Client: My target is a tyrosine specific protein phosphatases domain-containing protein from Actinomycetes, possibly just one domain of it: MRPEVFEVAAPGRLGWMARPRGGDWLDDEMAGLRGLGVDTLVCLLTRPEPAVLELEGEREAAHRAGLEPRWLPVVDRSVPAASALRAEADVPAERVEAGRFVVTHCRLGIGRSAMLAAVLVRLGEAPHAVWGRLERARGRPVPDTGEQYELVARLGRRGAAP

My starting design is this minibinder: GLEEEIDRFARAVLNIDPNDPEAAKELLEDFRENSEEMVEYAKSDPEFKAYFEELVEDMEKLNDFEGMDYIEREKLLVKIEKSLYRQERIVERQ

A model of the two together, with the target as the first chain:
């Protein structure tokens, strides 16, 4: 039951989740993810969220459990520059292409969906289709904003000038 | 059962957006009406009772959630979540 991972279909394996339990529960959470076959855990939180959520020890707990931790901060509900999002999506996408099970998390498991959409586009999914896939996987409406929708549409044009 | 009840509230807290005070109010109302199994168990287990009493105090602070700033809201939600996890752990040891 915990941790709860929502898998989205891709040539490797990609999932998303709400934040893991913090503090004294971190080792249990990381062991649970490892037991599900997770290889790479990507934290999308920005400062000061890890401190408030008691996740400052997440990286070390992930290492102890044999996971590869990555920190790719994405501001909640905002839209980063397209070039930055494209570059950051390469990290999880490369692991998925290598056959690794990659799981991303944020605060609620839905609020930073543009990163997951960007990863799916980088893996070859059509930009107009990724949102339906993410929505089905999590059971909640995405994206949060039309700006996120338009950002991901721009990524799918393979870097072509506007 | 009791474990399902605790898990349900833990999931509900986990899914609250601090910018959505209506969700916090709904959680408080749900807790007031639907925590009977936890109330009953607290009568027989002193360690559970201590954590449950702390949970009740923090849940009642959700009544003032809209008046809190964002960091205060986050801290309250984390505190409630941790209390539910501790109660879950106590029940699992039994």
């Amino acid at each position: 039951m915990r941790p709860e991972v929502f898998e989205v279909a891709a040539p490797g394996r990609l999932g998303w989740m709400a934040r893991p339990r913090g503090g004294d529960w971190l080792d249990d959470e990381m062991a649970g993810l490892r037991g599900l076959g997770v290889d790479t855990l990507v934290c999308l939180l920005t400062r000061p969220e890890p401190a408030v959520l008691e996740l400052e020890g997440e990286r070390e707990a992930a290492h102890r459990a044999g996971l590869e931790p990555r920190w790719l901060p994405v501001v909640d509900r905002s839209v980063p520059a397209a070039s930055a999002l494209r570059a950051e999506a390469d990290v999880p996408a490369e692991r998925v292409e290598a056959g690794r099970f990659v799981v991303t998390h944020c605060r609620l498991g839905i609020g930073r969906s543009a990163m997951l959409a960007a990863v799916l586009v980088r893996l070859g999914e059509a930009p107009h289709a990724v949102w339906g896939r993410l929505e089905r996987a999590r059971g909640r409406p995405v994206p949060d904003t039309g700006e996120q929708y338009e950002l991901v549409a721009r990524l799918g044009r393979r870097g072509a000038a506007p | 059962g009791l474990e399902e009840e605790i898990d349900r509230f833990a999931r509900a807290v986990l899914n609250i957006d601090p910018n959505d005070p209506e969700a916090a109010k709904e959680l408080l109302e749900d807790f007031r009406e639907n925590s009977e199994e936890m109330v009953e168990y607290a009568k027989s287990d002193p360690e559970f009772k201590a954590y449950f009493e702390e949970l009740v105090e923090d849940m009642e602070k959700l009544n003032d959630f809209e008046g809190m700033d964002y960091i205060e809201r986050e801290k309250l939600l984390v505190k409630i979540e941790k209390s539910l996890y501790r109660q879950e752990r106590i029940v699992e040891r039994q």

How does it sit on the target?

Consultant: The predictions cannot place it with any confidence, so it has no contacts to rely on. All the structures and binding effects we discuss are computed, and none of these binders has been made or tested.

Client: What about E74H with R86Q, both in the binder's fourth helix?

Consultant: Neither old residue has a known partner. This variant is expected to be a weaker binder. It also lacks a reliable placement, so contacts cannot explain the difference, and the starting design remains the incumbent, our best so far.

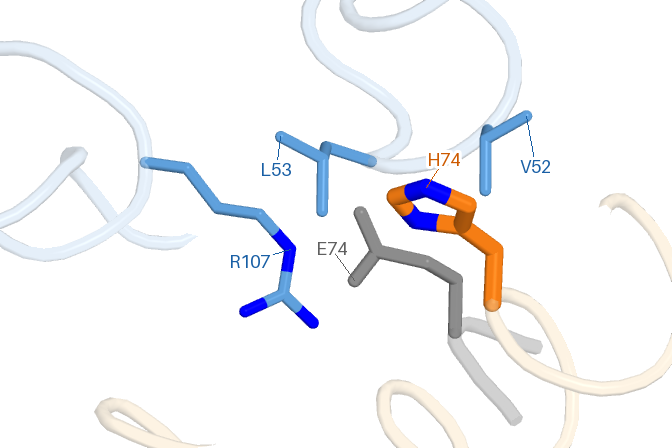
E74H near the target's V52, L53 and R107, with the old side chain gray, the new one orange and target residues blue. Dashes in these pictures mark polar contacts in a single prediction; the description keeps to bonds found in a majority of the models.

Client: And N15D, in the first helix?

Consultant: That turns a neutral amide with no established contacts into an acid. We expect a weaker binder. Its position on the target stays uncertain, leaving no structural explanation.

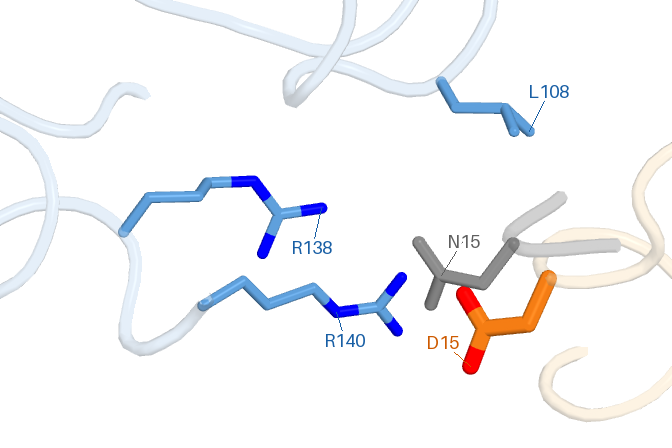
N15D with the target's L108, R138 and R140.

Client: How about K75M and L77A?

Consultant: These remove a charge and shorten a hydrophobic side chain in the fourth helix, where no contacts are defined. The pair is expected to make a weaker binder, again without a dependable docking to interpret.

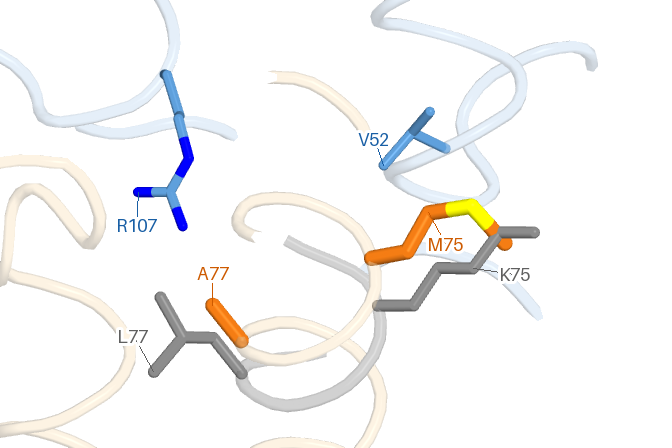
K75M and L77A with the target's V52 and R107.

Client: What does Y85S do?

Consultant: It exchanges a bulky fourth-helix aromatic, with no assignable partner, for a small hydroxyl side chain. The variant is expected to be a far stronger binder and becomes the incumbent. It now has a defined position, with S85 hydrogen bonding to the target's R21 and resting against its W25. Serine probably lets the helix approach closely while supplying an oxygen for the arginine.

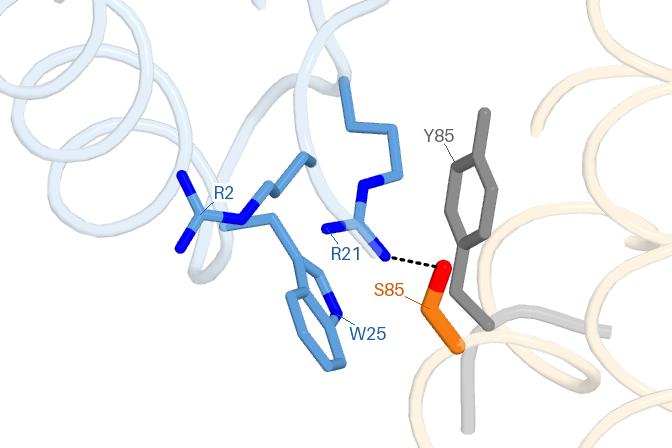
Y85S with the target's R2, R21 and W25.

Client: Suppose we add I16A and V78A.

Consultant: The binder's I16, in a loop, makes a backbone hydrogen bond to the target's R107, while V78 in the fourth helix lies against the target's L53. A far weaker binder is expected, and the defined docking disappears. Losing the hydrophobic contact with L53 could be responsible, but so could a loosened loop.

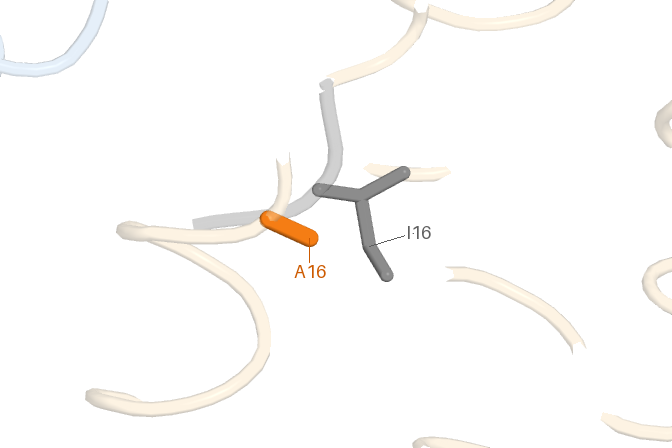
I16A, with no target residue near enough to be drawn.

Client: What about R11M?

Consultant: R11, in the first helix, leans on the target's M1 and hydrogen bonds to the backbone of its R2. With methionine, the design is expected to be a weaker binder. M11 touches R2 without that bond, and the binder's D7 loses contact with M1. The arginine's hydrogen-bond donors apparently help secure the target's N-terminus.

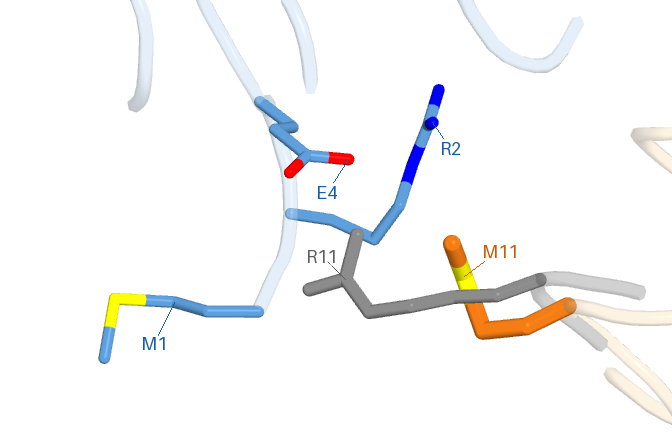
R11M with the target's M1, R2 and E4.

Client: And V78T together with R89N?

Consultant: V78 meets the target's L53. R89, further along the same helix, lies against the target's W25 and forms a salt bridge with its D28. This combination is expected to be a much weaker binder, with no trustworthy placement. It makes a hydrophobic contact more polar and removes a long, charged side chain, and either might do the damage.

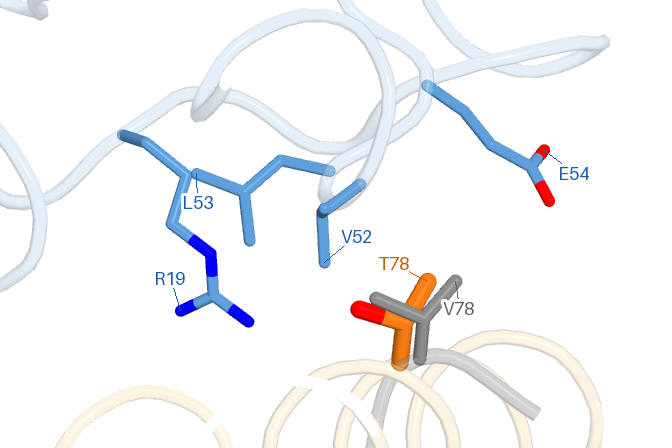
V78T with the target's R19, V52, L53 and E54.

Client: How do N15E and P21V fare?

Consultant: The binder's N15 only grazes the target's A18, L108 and R138, and its P21, in the second helix, has no lasting target contact. The expectation is a weaker binder. Yet E15 forms salt bridges with the target's R138 and R140, and the binder's L14 gains a backbone hydrogen bond to the target's R19. V21 stays off the interface. These contacts don't explain the decline, and new salt bridges evidently guarantee nothing.

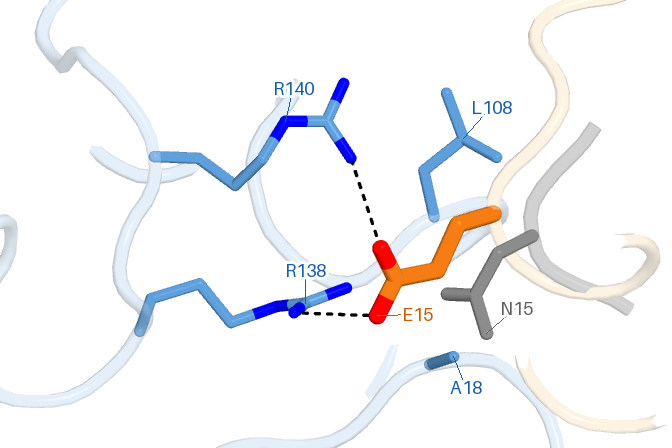
N15E with the target's A18, L108, R138 and R140.

Client: What if I71S is combined with S85Y?

Consultant: I71, in the fourth helix, just brushes the target's V52, while S85 engages the target's R21 and W25. The result is expected to be a far weaker binder, and it cannot be placed reliably. That echoes the starting design, which also has tyrosine here, though I71S may contribute.

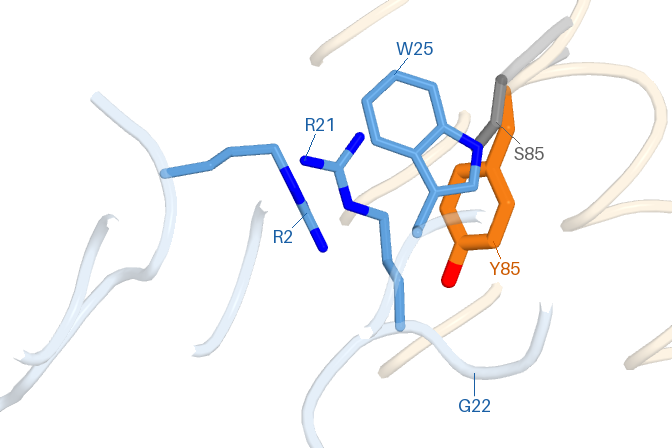
S85Y with the target's R2, R21, G22 and W25.

Client: What about two leucines, D7L and R89L?

Consultant: D7, in the first helix, touches the target's M1, and R89 meets the target's W25 and D28. This one is expected to be about as strong a binder as the incumbent, which stays. L7 contacts the target's R2 instead, and the binder's R11 gains a hydrogen bond to M1's backbone. L89 keeps the W25 contact without the salt bridge. Covering the tryptophan may matter more than the charge pair, unless the two replacements offset each other.

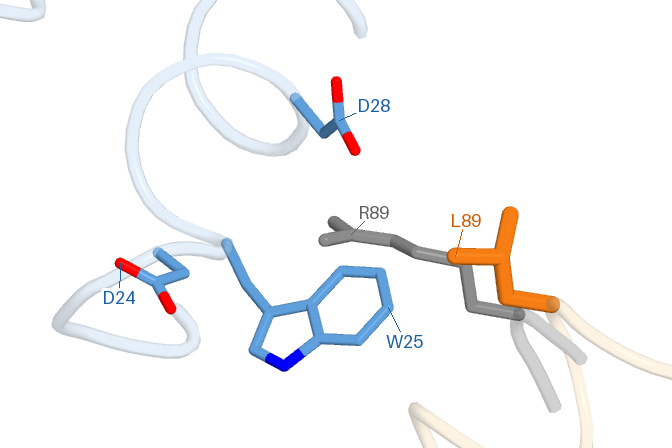
R89L with the target's D24, W25 and D28.

Client: And S85T with E92D?

Consultant: S85 bonds to the target's R21 beside W25, whereas E92, late in the fourth helix, hardly reaches the target's M1. Conservative as they look, these replacements are expected to give a far weaker binder with no settled position. Threonine keeps the hydroxyl, but its branching may crowd the site or suit the helix poorly. I cannot rule out E92D.

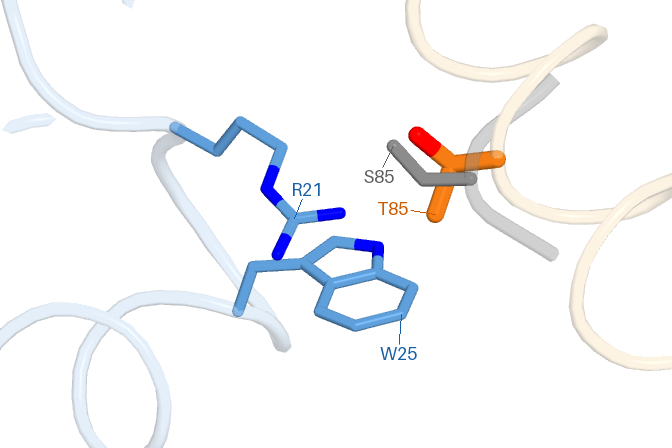
S85T with the target's R21 and W25.

Client: What happens with I16T and K25L?

Consultant: I16 bonds through its backbone to the target's R107, and the binder's K25, in the second helix, has no persistent target partner. The variant is expected to be a stronger binder, so both replacements enter the incumbent. T16 keeps the backbone bond, L25 remains off the interface, and the binder's P18 loses contact with R107. Contacts don't account for the gain, which might arise within the binder's own fold.

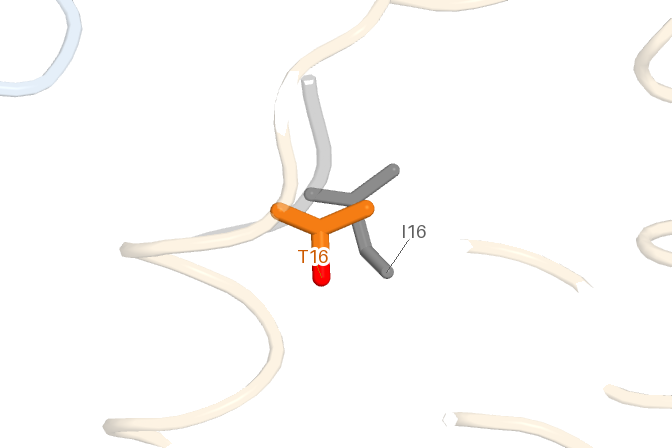
I16T, with no target residue close enough to show.

Client: What about S85F alone?

Consultant: That gives up the hydroxyl bonded to the target's R21, next to W25. It is expected to be a weaker binder. F85 presses against both residues, and the binder's L14 picks up the target's A18, but the binder's D7, A10 and R11 all stop resting on the target's M1. The ring probably shifts the binder, with a cost at the first helix as well as the lost hydrogen bond.

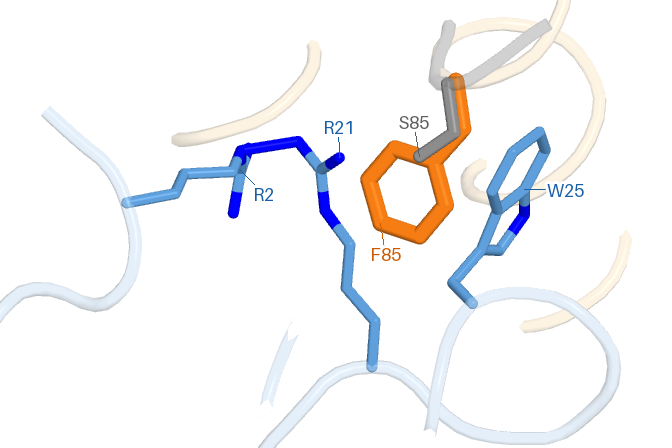
S85F with the target's R2, R21 and W25.

Client: How about L14I with D17A?

Consultant: L14, in the first helix, lies against the target's R21 and makes a backbone hydrogen bond to its R107. The binder's D17, in the following loop, touches the target's L108. Here we expect a far weaker binder. I14 merely skims the target's R19 and L108, A17 has no steady partner, and the binder's A10, R11 and E88 lose contacts with the target's N-terminus. New salt bridges, from binder R11 to target E4 and binder R86 to target D24, suggest a shift into a poorer fit.

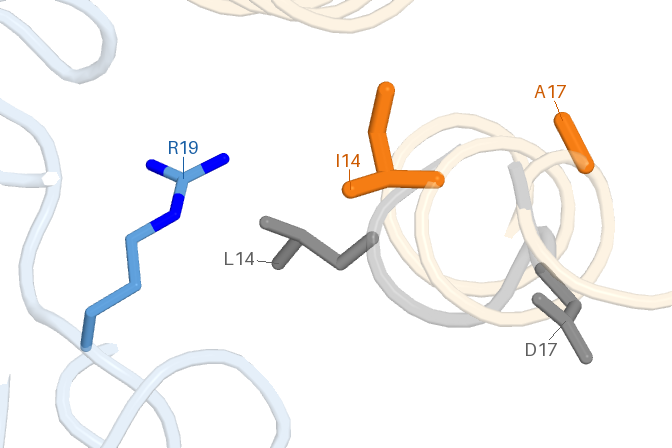
L14I and D17A near the target's R19, with the earlier binder superimposed on the variant's pose.

Client: And L14I with E81Q?

Consultant: L14 again starts with the target's R21 and R107. E81, in the fourth helix, forms a salt bridge with the target's R19 and lies along R21. This pairing is expected to be a stronger binder and takes over as incumbent. I14 preserves both of leucine's contacts, Q81 hydrogen bonds to R19 while still touching R21, and the binder's P18 regains the target's R107. A neutral amide may be cheaper to bury than an acid, though neither replacement is isolated. Since isoleucine can fit, suspicion for the previous result falls on D17A or that particular combination.

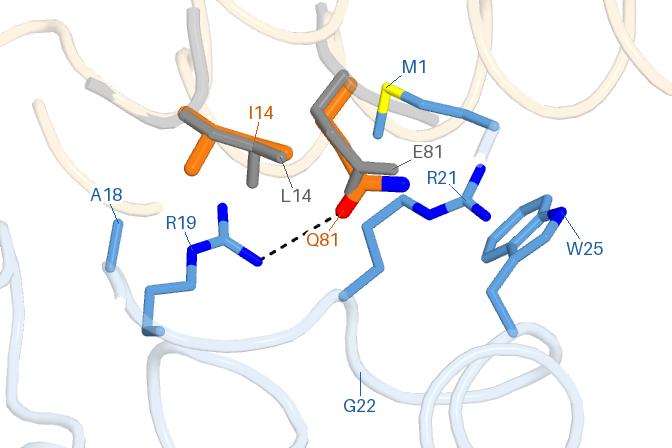
L14I and E81Q with target residues including R19, R21 and W25.

Client: What about K82H and S85N?

Consultant: K82, in the fourth helix, touches the target's W25 and E54, making a salt bridge with the latter. S85 has its usual partners, the target's R21 and W25. The variant is expected to be a weaker binder. H82 still meets W25 but only hydrogen bonds to E54, while N85 keeps the R21 bond and touches both of serine's partners. The lost charge pair or asparagine's extra bulk could explain it.

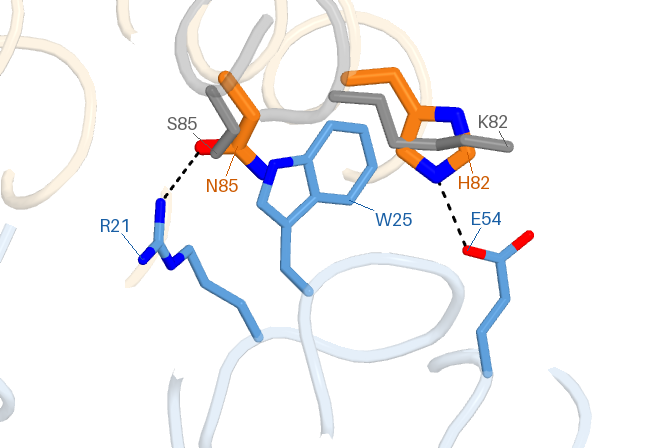
K82H and S85N with the target's R21, W25 and E54.

Client: And Q81E with S85Y?

Consultant: Q81 hydrogen bonds to the target's R19, S85 to its R21, and both revert to their starting identities. A weaker binder is expected. E81 restores the R19 salt bridge, and Y85 contacts the target's M1, R21 and W25, so tyrosine can dock in this background. However, the binder's I14 loses its R21 contact, E88 its salt bridge to R21, and R89 its bond to the target's D24 backbone. The ring plausibly disturbs its neighbors, although Q81E may share the blame.

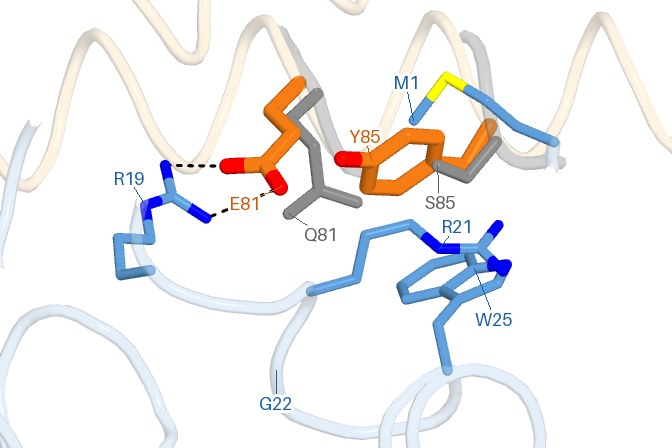
S85Y and Q81E with target residues including R19, R21 and W25.

Client: What do R11N and S85A do?

Consultant: R11 holds the target's M1 and R2, and S85 meets its R21 and W25. Shortening both is expected to yield a weaker binder. N11 scarcely reaches the target's M1, R2 and E4, and A85 keeps only W25. The binder's I14 moves from the target's R21 to R19, and its E88 loses a bond to M1's backbone. Small size alone may not suffice at position 85, but R11N clouds that inference.

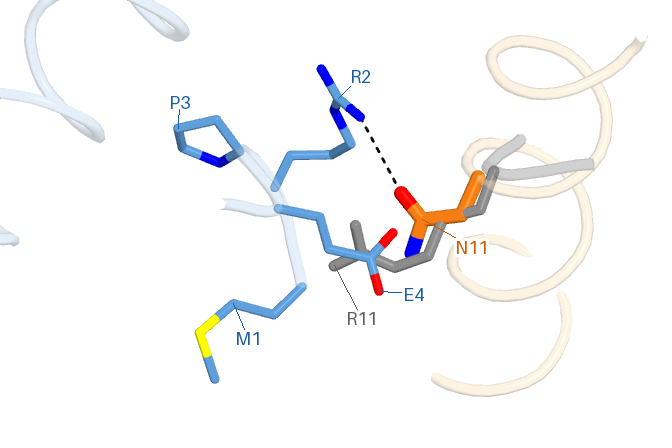
R11N with the target's M1, R2, P3 and E4.

Client: Which design comes out best overall?

Consultant: The one carrying L14I, I16T, K25L, E81Q and Y85S. It has a confidently predicted interface and is expected to be a far stronger binder than the start.

Its sequence is: GLEEEIDRFARAVINTDPNDPEAALELLEDFRENSEEMVEYAKSDPEFKAYFEELVEDMEKLNDFEGMDYIEREKLLVKIQKSLSRQERIVERQ

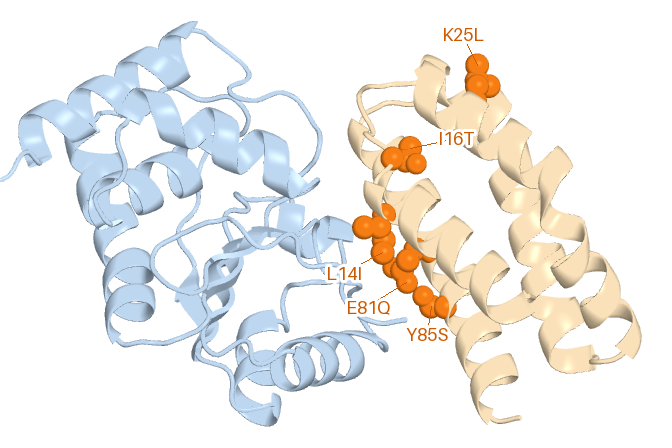
The whole final complex, with the target pale blue, the binder pale orange and side chains that differ from the start as orange spheres.

Client: So what does this target want from a binder?

Consultant: The predictions favor a fourth helix set closely against the target's R21 and W25. The clearest preference is serine at binder position 85, small and able to hydrogen bond. Around it, the favored design has hydrophobic V78 on the target's L53, polar Q81 at its R19, positive K82 at its E54, and acidic E74 and E88 at its R107 and R21. The binder's R86 and R89 cover W25, and leucine may also serve at 89.

In the first helix and loop, the predictions favor a long hydrogen-bond donor, R11, for the target's N-terminus, and a hydrophobic residue at 14 against the target's R21. The backbone at 14 and 16 bonds to the target's R107, with the binder's D17 beside the target's L108.

They argue against aromatics at 85 and against losing the arginine at 11. Less certainly, since the evidence comes from paired replacements, they discourage other substitutes for S85, shrinking V78 or making it polar, trimming D17, and adding an acid at 15 merely to gain salt bridges.